Engineer: The target is an archaeal thioredoxin: MEELMRKIPGEEKTGWPNEPIPITDETFQETVQRYPLVVIDCWAPWCAPCLMIAPIIEEMAKDYTGKIVFGKLNTDEAQGIAMKYGIMSIPTLLIFKNGKLVDQSIGAMPRQMLEPKIMKYL

The starting antibody Fv is: VH: EVQLVQSGAEVKKPGSSVKVSCKASGGTLSRRTISWVRQAPGQGLEWMGGINLILGTANYAQKFQGRVTITADESTSTAYMELSSLRSEDTAVYYCARQSGLSNGADIWGQGTLVTVSS VL: NFMLTQPHSVSESPGKTVTISCTRSSGDIGWNEVYWYQQRPGSAPTTVIYRDDERPSGVPDRFSGSIDSSSNSASLTISGLKTEDEADYYCQSFDASLPIWVFGGGTKLTVL

Predicted structure:
Amino acid sequence: MEELMRKIPGEEKTGWPNEPIPITDETFQETVQRYPLVVIDCWAPWCAPCLMIAPIIEEMAKDYTGKIVFGKLNTDEAQGIAMKYGIMSIPTLLIFKNGKLVDQSIGAMPRQMLEPKIMKYL
Amino acid sequence: EVQLVQSGAEVKKPGSSVKVSCKASGGTLSRRTISWVRQAPGQGLEWMGGINLILGTANYAQKFQGRVTITADESTSTAYMELSSLRSEDTAVYYCARQSGLSNGADIWGQGTLVTVSS
Amino acid sequence: NFMLTQPHSVSESPGKTVTISCTRSSGDIGWNEVYWYQQRPGSAPTTVIYRDDERPSGVPDRFSGSIDSSSNSASLTISGLKTEDEADYYCQSFDASLPIWVFGGGTKLTVL
């Protein structure tokens, strides 16, 4: 019992989320600057391929706690950021290293194909 | 109303290079992905590569890696495709195509540029 | 990598309905959207279906697209065929792992 509770609070003391965090036009800049590796999932509710990768993003956010922060950006709501980064299709993962856009992953794919594209920036 | 206008037909000798332009008329290529697709006589459509104007990076089909260079000039709303070391089998119509909104396919096609490679 | 397979040719009479298939060889066709392009002889392609089943403005509603997960295929259906529909038709999807556009081999539609 004590071990389970200590494990969870201990990880939260680092300030690192263990699930994807919502991103808005207002929170975007702070988020990508706060963590050394941030992956932003650009999606929309009408986008079926986006919904297919959502569970994959949730799994990776948990598995990479303390190493990678995942955010979710709804392009219907955060149109300022979508325009700034020229999001041409969804789903798109924007990969930020030290506050700078370094790569993107376009389209939906299984985790076994998606994960290496992100891990190369660890 | 956006149109993609390509440069005119060219006749080239084997071993030379060709550079085809694709200019957006009535709009802009800024923050767009432009793809290049070719079609040999009597054949289907073949994707050659494309350019992401936000990152400035181009991706190429493996078949063309090392022979194709795709660039863009945002100030003139023009994309370019250069194919080097031309062979007779490179004779084709070359199309540029603009990506449709937020999905992975074309919404607008250029009129095509015939490139003939003959000795 | 996957391939998209189309019949080489189809034909049908004016006023009838034709369906052109587009079968994905590996992986799930539902992973990425399917586009359909019409190419009349001597002309550039034009988009007739985007995102599986949506029509661009100006494309008649007798053109429709669909996805069949059980056969791992997409279909273009043209009802009320007109002689002006005589063209080559290409399906296209996206291989996100590379990334690249993947075209089907094309289908020549003849309206007899």

Analyst: All structures and binding outcomes here are computed predictions, not measurements.

Engineer: Numbering each chain sequentially, the first trial is heavy N52R, in CDR-H2. What happens?

Analyst: Predicted binding stays about the same. Heavy Asn52 only grazes target Gln104 and Ile106, while the longer arginine rests against Gln104. That closer contact brings no evident benefit, so the starting design remains the running best.

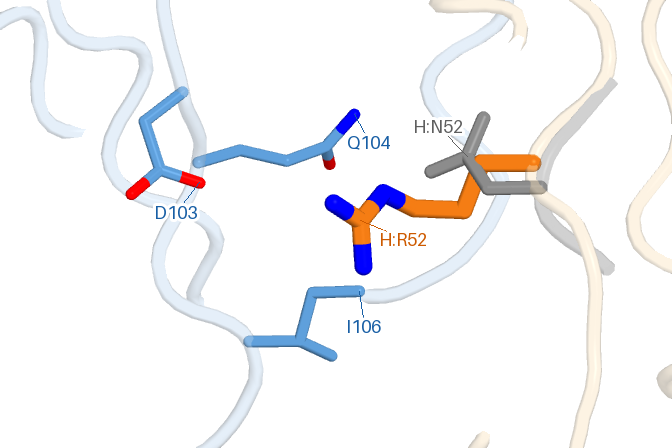
Heavy N52R near target Asp103, Gln104 and Ile106, with the old side chain gray, the new one orange and target residues blue. These views use one predicted model apiece and draw its polar contacts as dashes; only those that persist from model to model count as bonds in the text.

Engineer: What about light S97G, in CDR-L3?

Analyst: Affinity is expected to hold roughly level. Light Ser97 lies against target Met113, which glycine hardly reaches. Elsewhere, heavy Leu102 trades contact with target Trp46 for Thr75 and loses a backbone hydrogen bond to target Met88. The mutation is not kept.

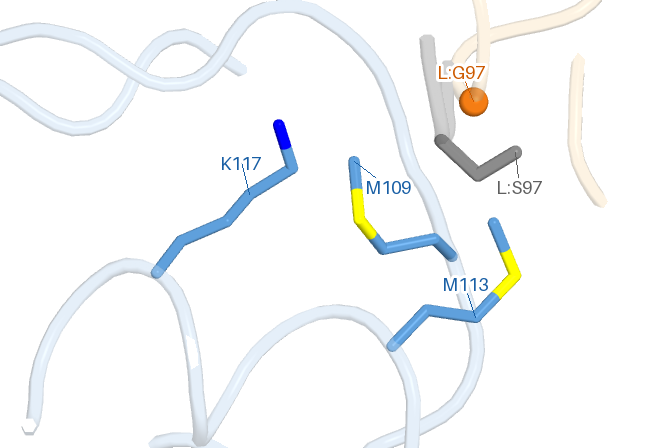
Light S97G with target Met109, Met113 and Lys117.

Engineer: How does heavy S103E, in CDR-H3, fare?

Analyst: It is predicted to diminish binding. Heavy Ser103 just brushes target Met88 and Ser89. The glutamate variant cannot be placed reliably on the target, so its contacts are unknown, though a larger, charged side chain may be hard to accommodate here.

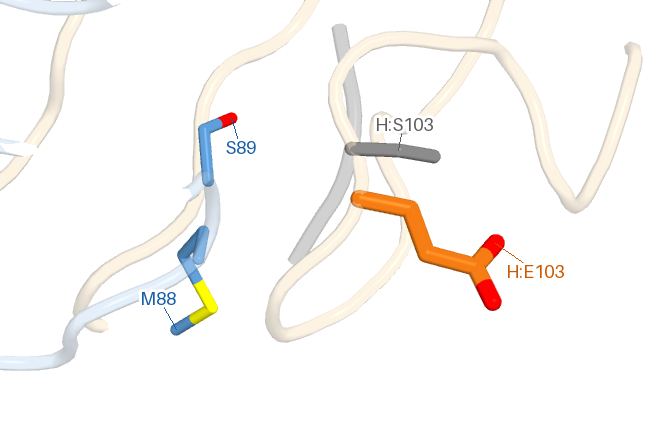
Heavy S103E with target Met88 and Ser89.

Engineer: And heavy Q99D, in the same loop?

Analyst: This is expected to reduce affinity. Heavy Gln99 hydrogen-bonds to the backbone of target Met88. Aspartate is shorter and lacks the amide's hydrogen-bond donor, so it might not keep that link, but the modelled complex is too uncertain to tell.

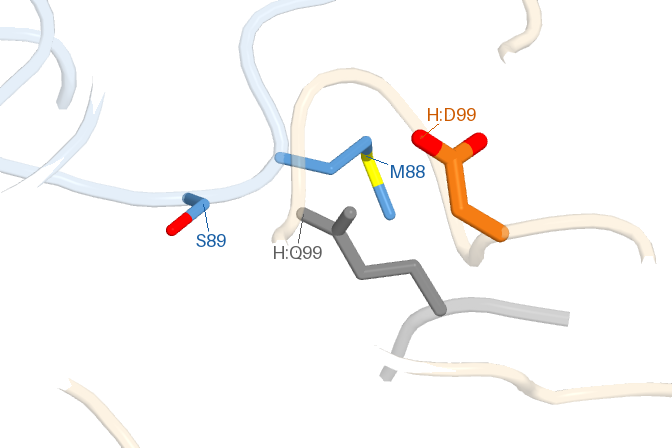
Heavy Q99D with target Met88 and Ser89.

Engineer: What does light F94N do in CDR-L3?

Analyst: It is predicted to diminish binding. The ring of light Phe94 sits against target Ile106 and Gly107. No dependable arrangement emerges with asparagine, but a small polar amide is plausibly a poor partner for that nonpolar surface.

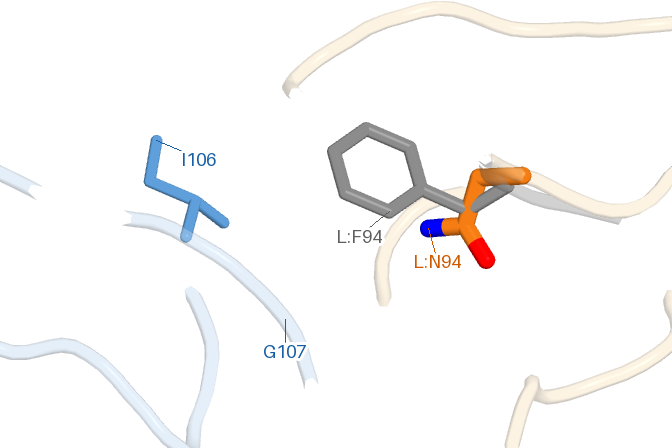
Light F94N, with the variant laid onto the earlier design's pose, beside target Ile106 and Gly107.

Engineer: Back in CDR-H3, what comes of heavy N104F?

Analyst: The mutation is expected to reduce affinity, leaving the starting design as the running best. Heavy Asn104 hydrogen-bonds to target Ser89. Phenylalanine adds bulk and has no polar group for such a bond. Either could matter, since the variant's position on the target is unresolved.

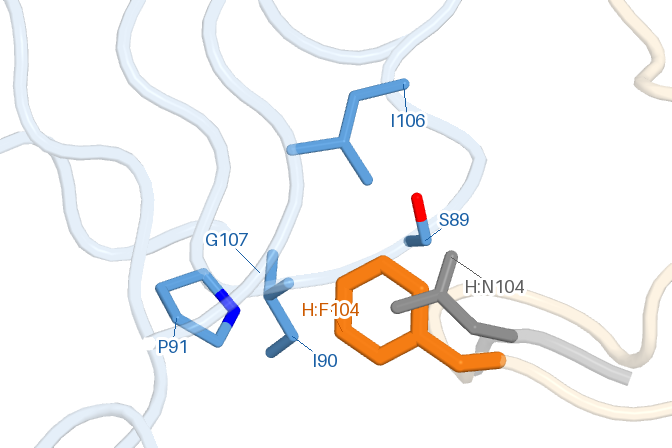
Heavy N104F with target Ser89, Ile90, Pro91, Ile106 and Gly107.

Engineer: How about heavy L102S, also in CDR-H3?

Analyst: It is predicted to boost binding greatly, and becomes the running best. Heavy Leu102 lies against target Trp46 and the stretch from Ile87 to Ile90, with backbone-to-backbone hydrogen bonds to Met88 and Ile90. Serine sits differently: its backbone pairs with that of target Gly86, its hydroxyl bonds to the backbone of Gly86 and Met88, and it contacts target Ile106.

The surroundings shift too. Heavy Asn104 meets target Ile106, light Trp31 gains a backbone bond to target Ala108, and light Glu33 bonds to target Ser89. Meanwhile, heavy Arg32 and Gln99 lose their links to target Met88, and heavy Ile54 leaves target Gly86. The gain probably reflects this wider reseating as well as serine's own bonds.

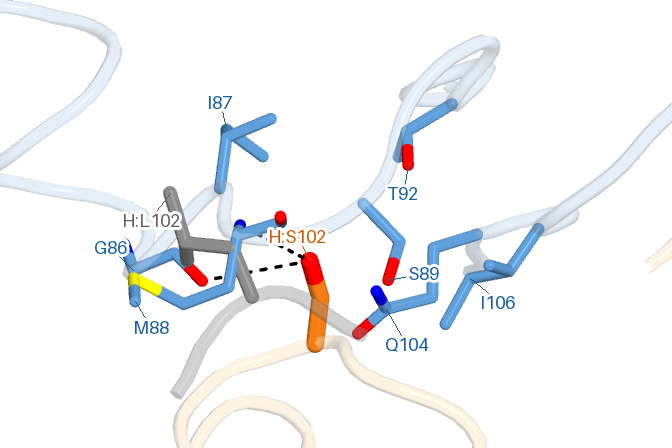
Heavy L102S, with the old binder laid onto the new pose, among target Gly86, Met88, Ser89, Thr92 and Ile106.

Engineer: On that background, what does the neighbouring heavy G101M do?

Analyst: It is expected to reduce affinity sharply. Heavy Gly101 only skims target Gly86 and Met88. Methionine reaches target Tyr85, but the backbone bond between heavy Ser102 and target Gly86 disappears. Glycine may permit a loop shape that is worth more than the added contact.

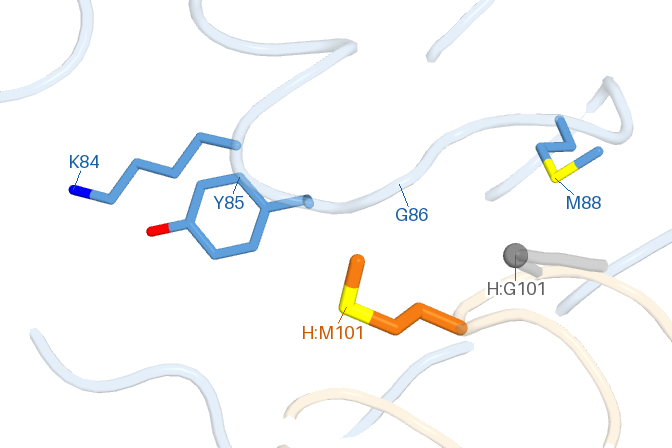
Heavy G101M with target Lys84, Tyr85, Gly86 and Met88.

Engineer: What is the result for light W31I, in CDR-L1?

Analyst: Isoleucine is predicted to diminish binding severely. Light Trp31 spreads across target Met52, Ala108, Met109 and Pro110, and shares a backbone hydrogen bond with Ala108. The variant has no trustworthy placement, but a compact branched side chain probably cannot cover this patch as the broad indole ring does.

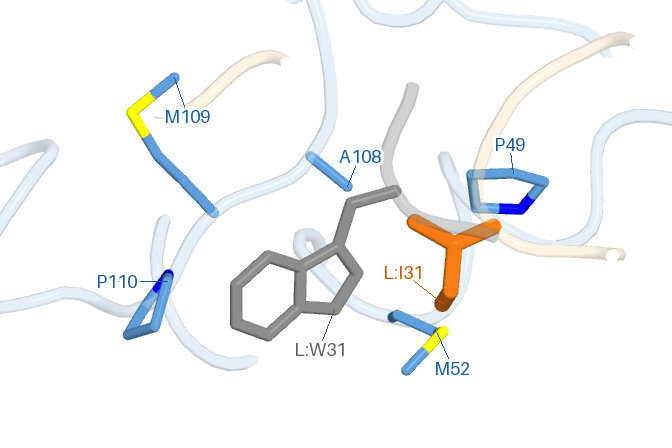
Light W31I with target Pro49, Met52, Ala108, Met109 and Pro110.

Engineer: And light A96G, in CDR-L3?

Analyst: That is expected to enhance affinity, and it joins heavy L102S in the running best. Alanine and glycine both hydrogen-bond through their backbone to target Lys117, so the local contact does not explain the gain. Farther away, heavy Ser102 adds a bond to the backbone of target Ser89, while heavy Asn104 loses contact with target Ile106. Removing the methyl group may let the interface settle differently.

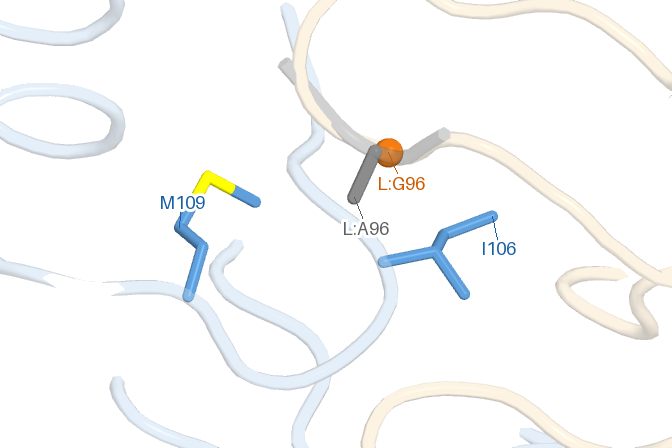
Light A96G with target Ile106 and Met109.

Engineer: In the same loop, how does light F94L turn out?

Analyst: Leucine is predicted to boost binding and is carried into the running best. Like phenylalanine, it nestles against target Ile106, and heavy Asn104 now regains a hydrogen bond to target Ser89. Taken with the asparagine trial on the starting design, this suggests that the position needs a nonpolar side chain but not an aromatic ring.

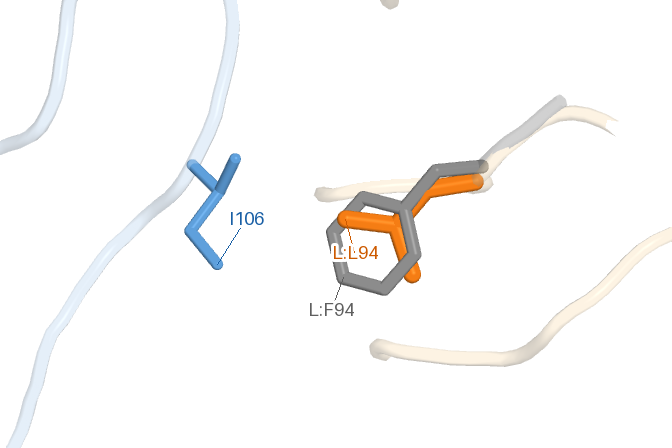
Light F94L with target Ile106.

Engineer: What happens with heavy S103L, in CDR-H3?

Analyst: It is expected to reduce affinity greatly. Heavy Ser103 has only glancing contact with target Met88, Ser89 and Ile106, and leucine merely brushes Ile106. Next door, however, heavy Ser102 loses its bonds to the backbone of target Gly86, Met88 and Ser89. Since glutamate also fares poorly, a small residue here probably helps keep its neighbour in position.

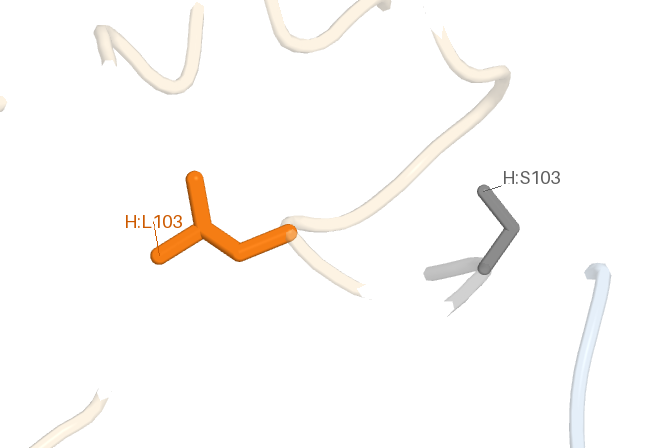
Heavy S103L, with the old binder laid onto the new pose and no target residue close enough to be drawn.

Engineer: What about heavy S102M?

Analyst: Expected affinity is essentially unchanged, so serine stays. In the running best, heavy Ser102 bonds to the backbone of target Gly86, Met88 and Ser89, bonds to Thr92, and touches Thr92 and Ile106. Methionine uses its own backbone to bond with the same three loop residues, and lies against target Leu94, Gln104 and Ile106. Small size and a hydroxyl therefore seem dispensable. What serine and methionine share, and the original leucine lacks, includes backbone pairing with target Gly86 and contact with Ile106.

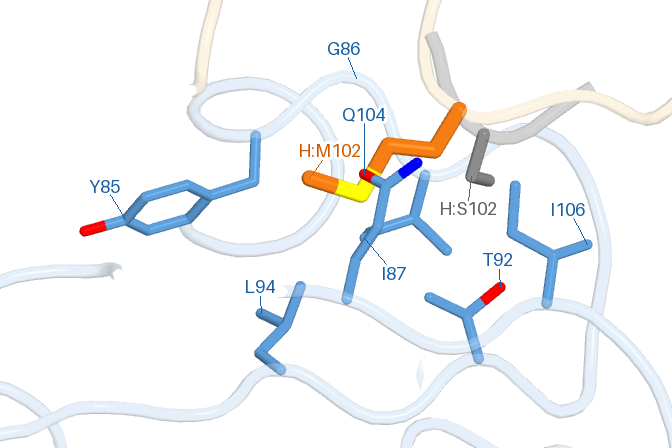
Heavy S102M with target Gly86, Thr92, Leu94, Gln104 and Ile106.

Engineer: How does light G96E, in CDR-L3, compare?

Analyst: Glutamate is predicted to diminish binding steeply. Light Gly96 makes a backbone hydrogen bond to target Lys117. An acid might seem a natural partner for that lysine, yet the variant finds no clear binding arrangement. With glycine also ahead of alanine, limited room or a need for backbone flexibility is a reasonable inference.

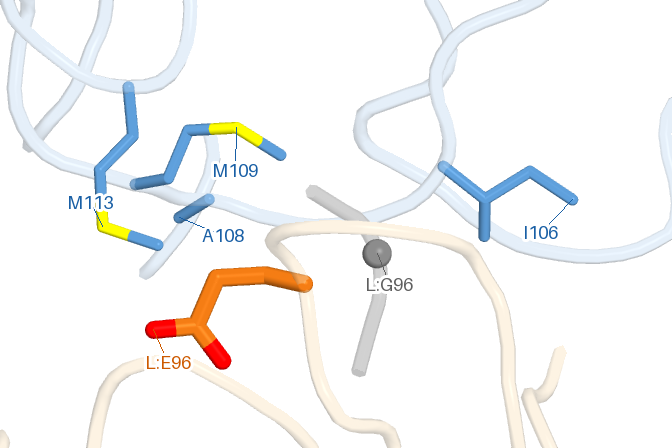
Light G96E with target Ile106, Ala108, Met109 and Met113.

Engineer: And light W31L, in CDR-L1?

Analyst: This is expected to reduce affinity by a wide margin. Light Trp31 still covers target Met52 and Ala108 through Pro110, whereas leucine's contacts cannot be assigned with confidence. Both leucine and isoleucine fall well short, which suggests that hydrophobicity alone does not replace tryptophan's large, flat face.

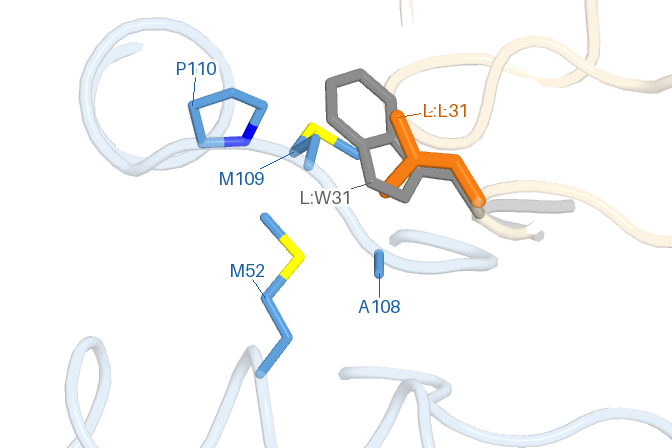
Light W31L, with the variant laid onto the earlier design's pose, beside target Met52, Ala108, Met109 and Pro110.

Engineer: Which design is best overall?

Analyst: The one carrying heavy L102S + light A96G + light F94L. Together, these mutations are predicted to boost binding greatly over the start, and the interface is modelled with confidence.

Its sequence is: VH: EVQLVQSGAEVKKPGSSVKVSCKASGGTLSRRTISWVRQAPGQGLEWMGGINLILGTANYAQKFQGRVTITADESTSTAYMELSSLRSEDTAVYYCARQSGSSNGADIWGQGTLVTVSS VL: NFMLTQPHSVSESPGKTVTISCTRSSGDIGWNEVYWYQQRPGSAPTTVIYRDDERPSGVPDRFSGSIDSSSNSASLTISGLKTEDEADYYCQSLDGSLPIWVFGGGTKLTVL

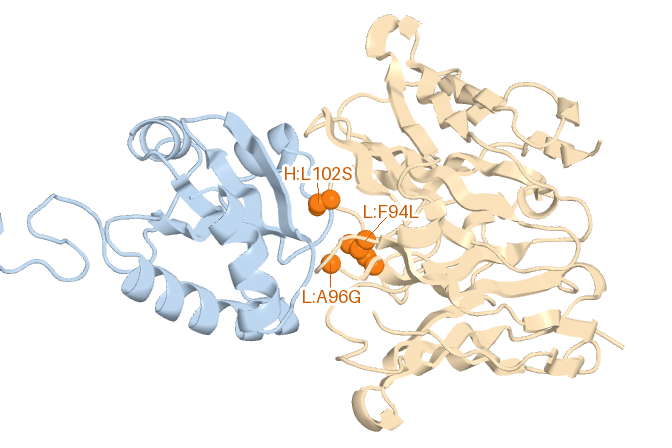
The whole final complex, with the target pale blue, the binder pale orange and the side chains that differ from the start as orange spheres.

Engineer: What does this target want from a binder?

Analyst: The predictions favor hydrogen bonds to the backbone of the target loop from Gly86 to Ser89, combined with nonpolar cover nearby. Heavy position 102 supplies those bonds as serine or methionine, flanked by the small Gly101 and Ser103, while polar heavy Asn104 reaches target Ser89. Light position 31 needs the breadth of tryptophan over target Met52, Ala108, Met109 and Pro110. Light position 94 does best as leucine against target Ile106, and light position 96 as glycine, with its backbone bonded to target Lys117.

Around these, heavy Leu55 contacts target Leu101, Asp103 and Gln104, and light Asn32 and Arg51 bond to the backbone of target Ile106 and Met88 respectively, though no trial tests their importance.

The predictions argue against leucine at heavy 102, bulk at heavy 101 or 103, aspartate at heavy 99 and phenylalanine at heavy 104. On the light chain, they disfavor branched aliphatic residues at 31, asparagine at 94 and glutamate at 96. Above all, they favor preserving the bonds to the target's backbone over adding a hydrophobic side chain beside them.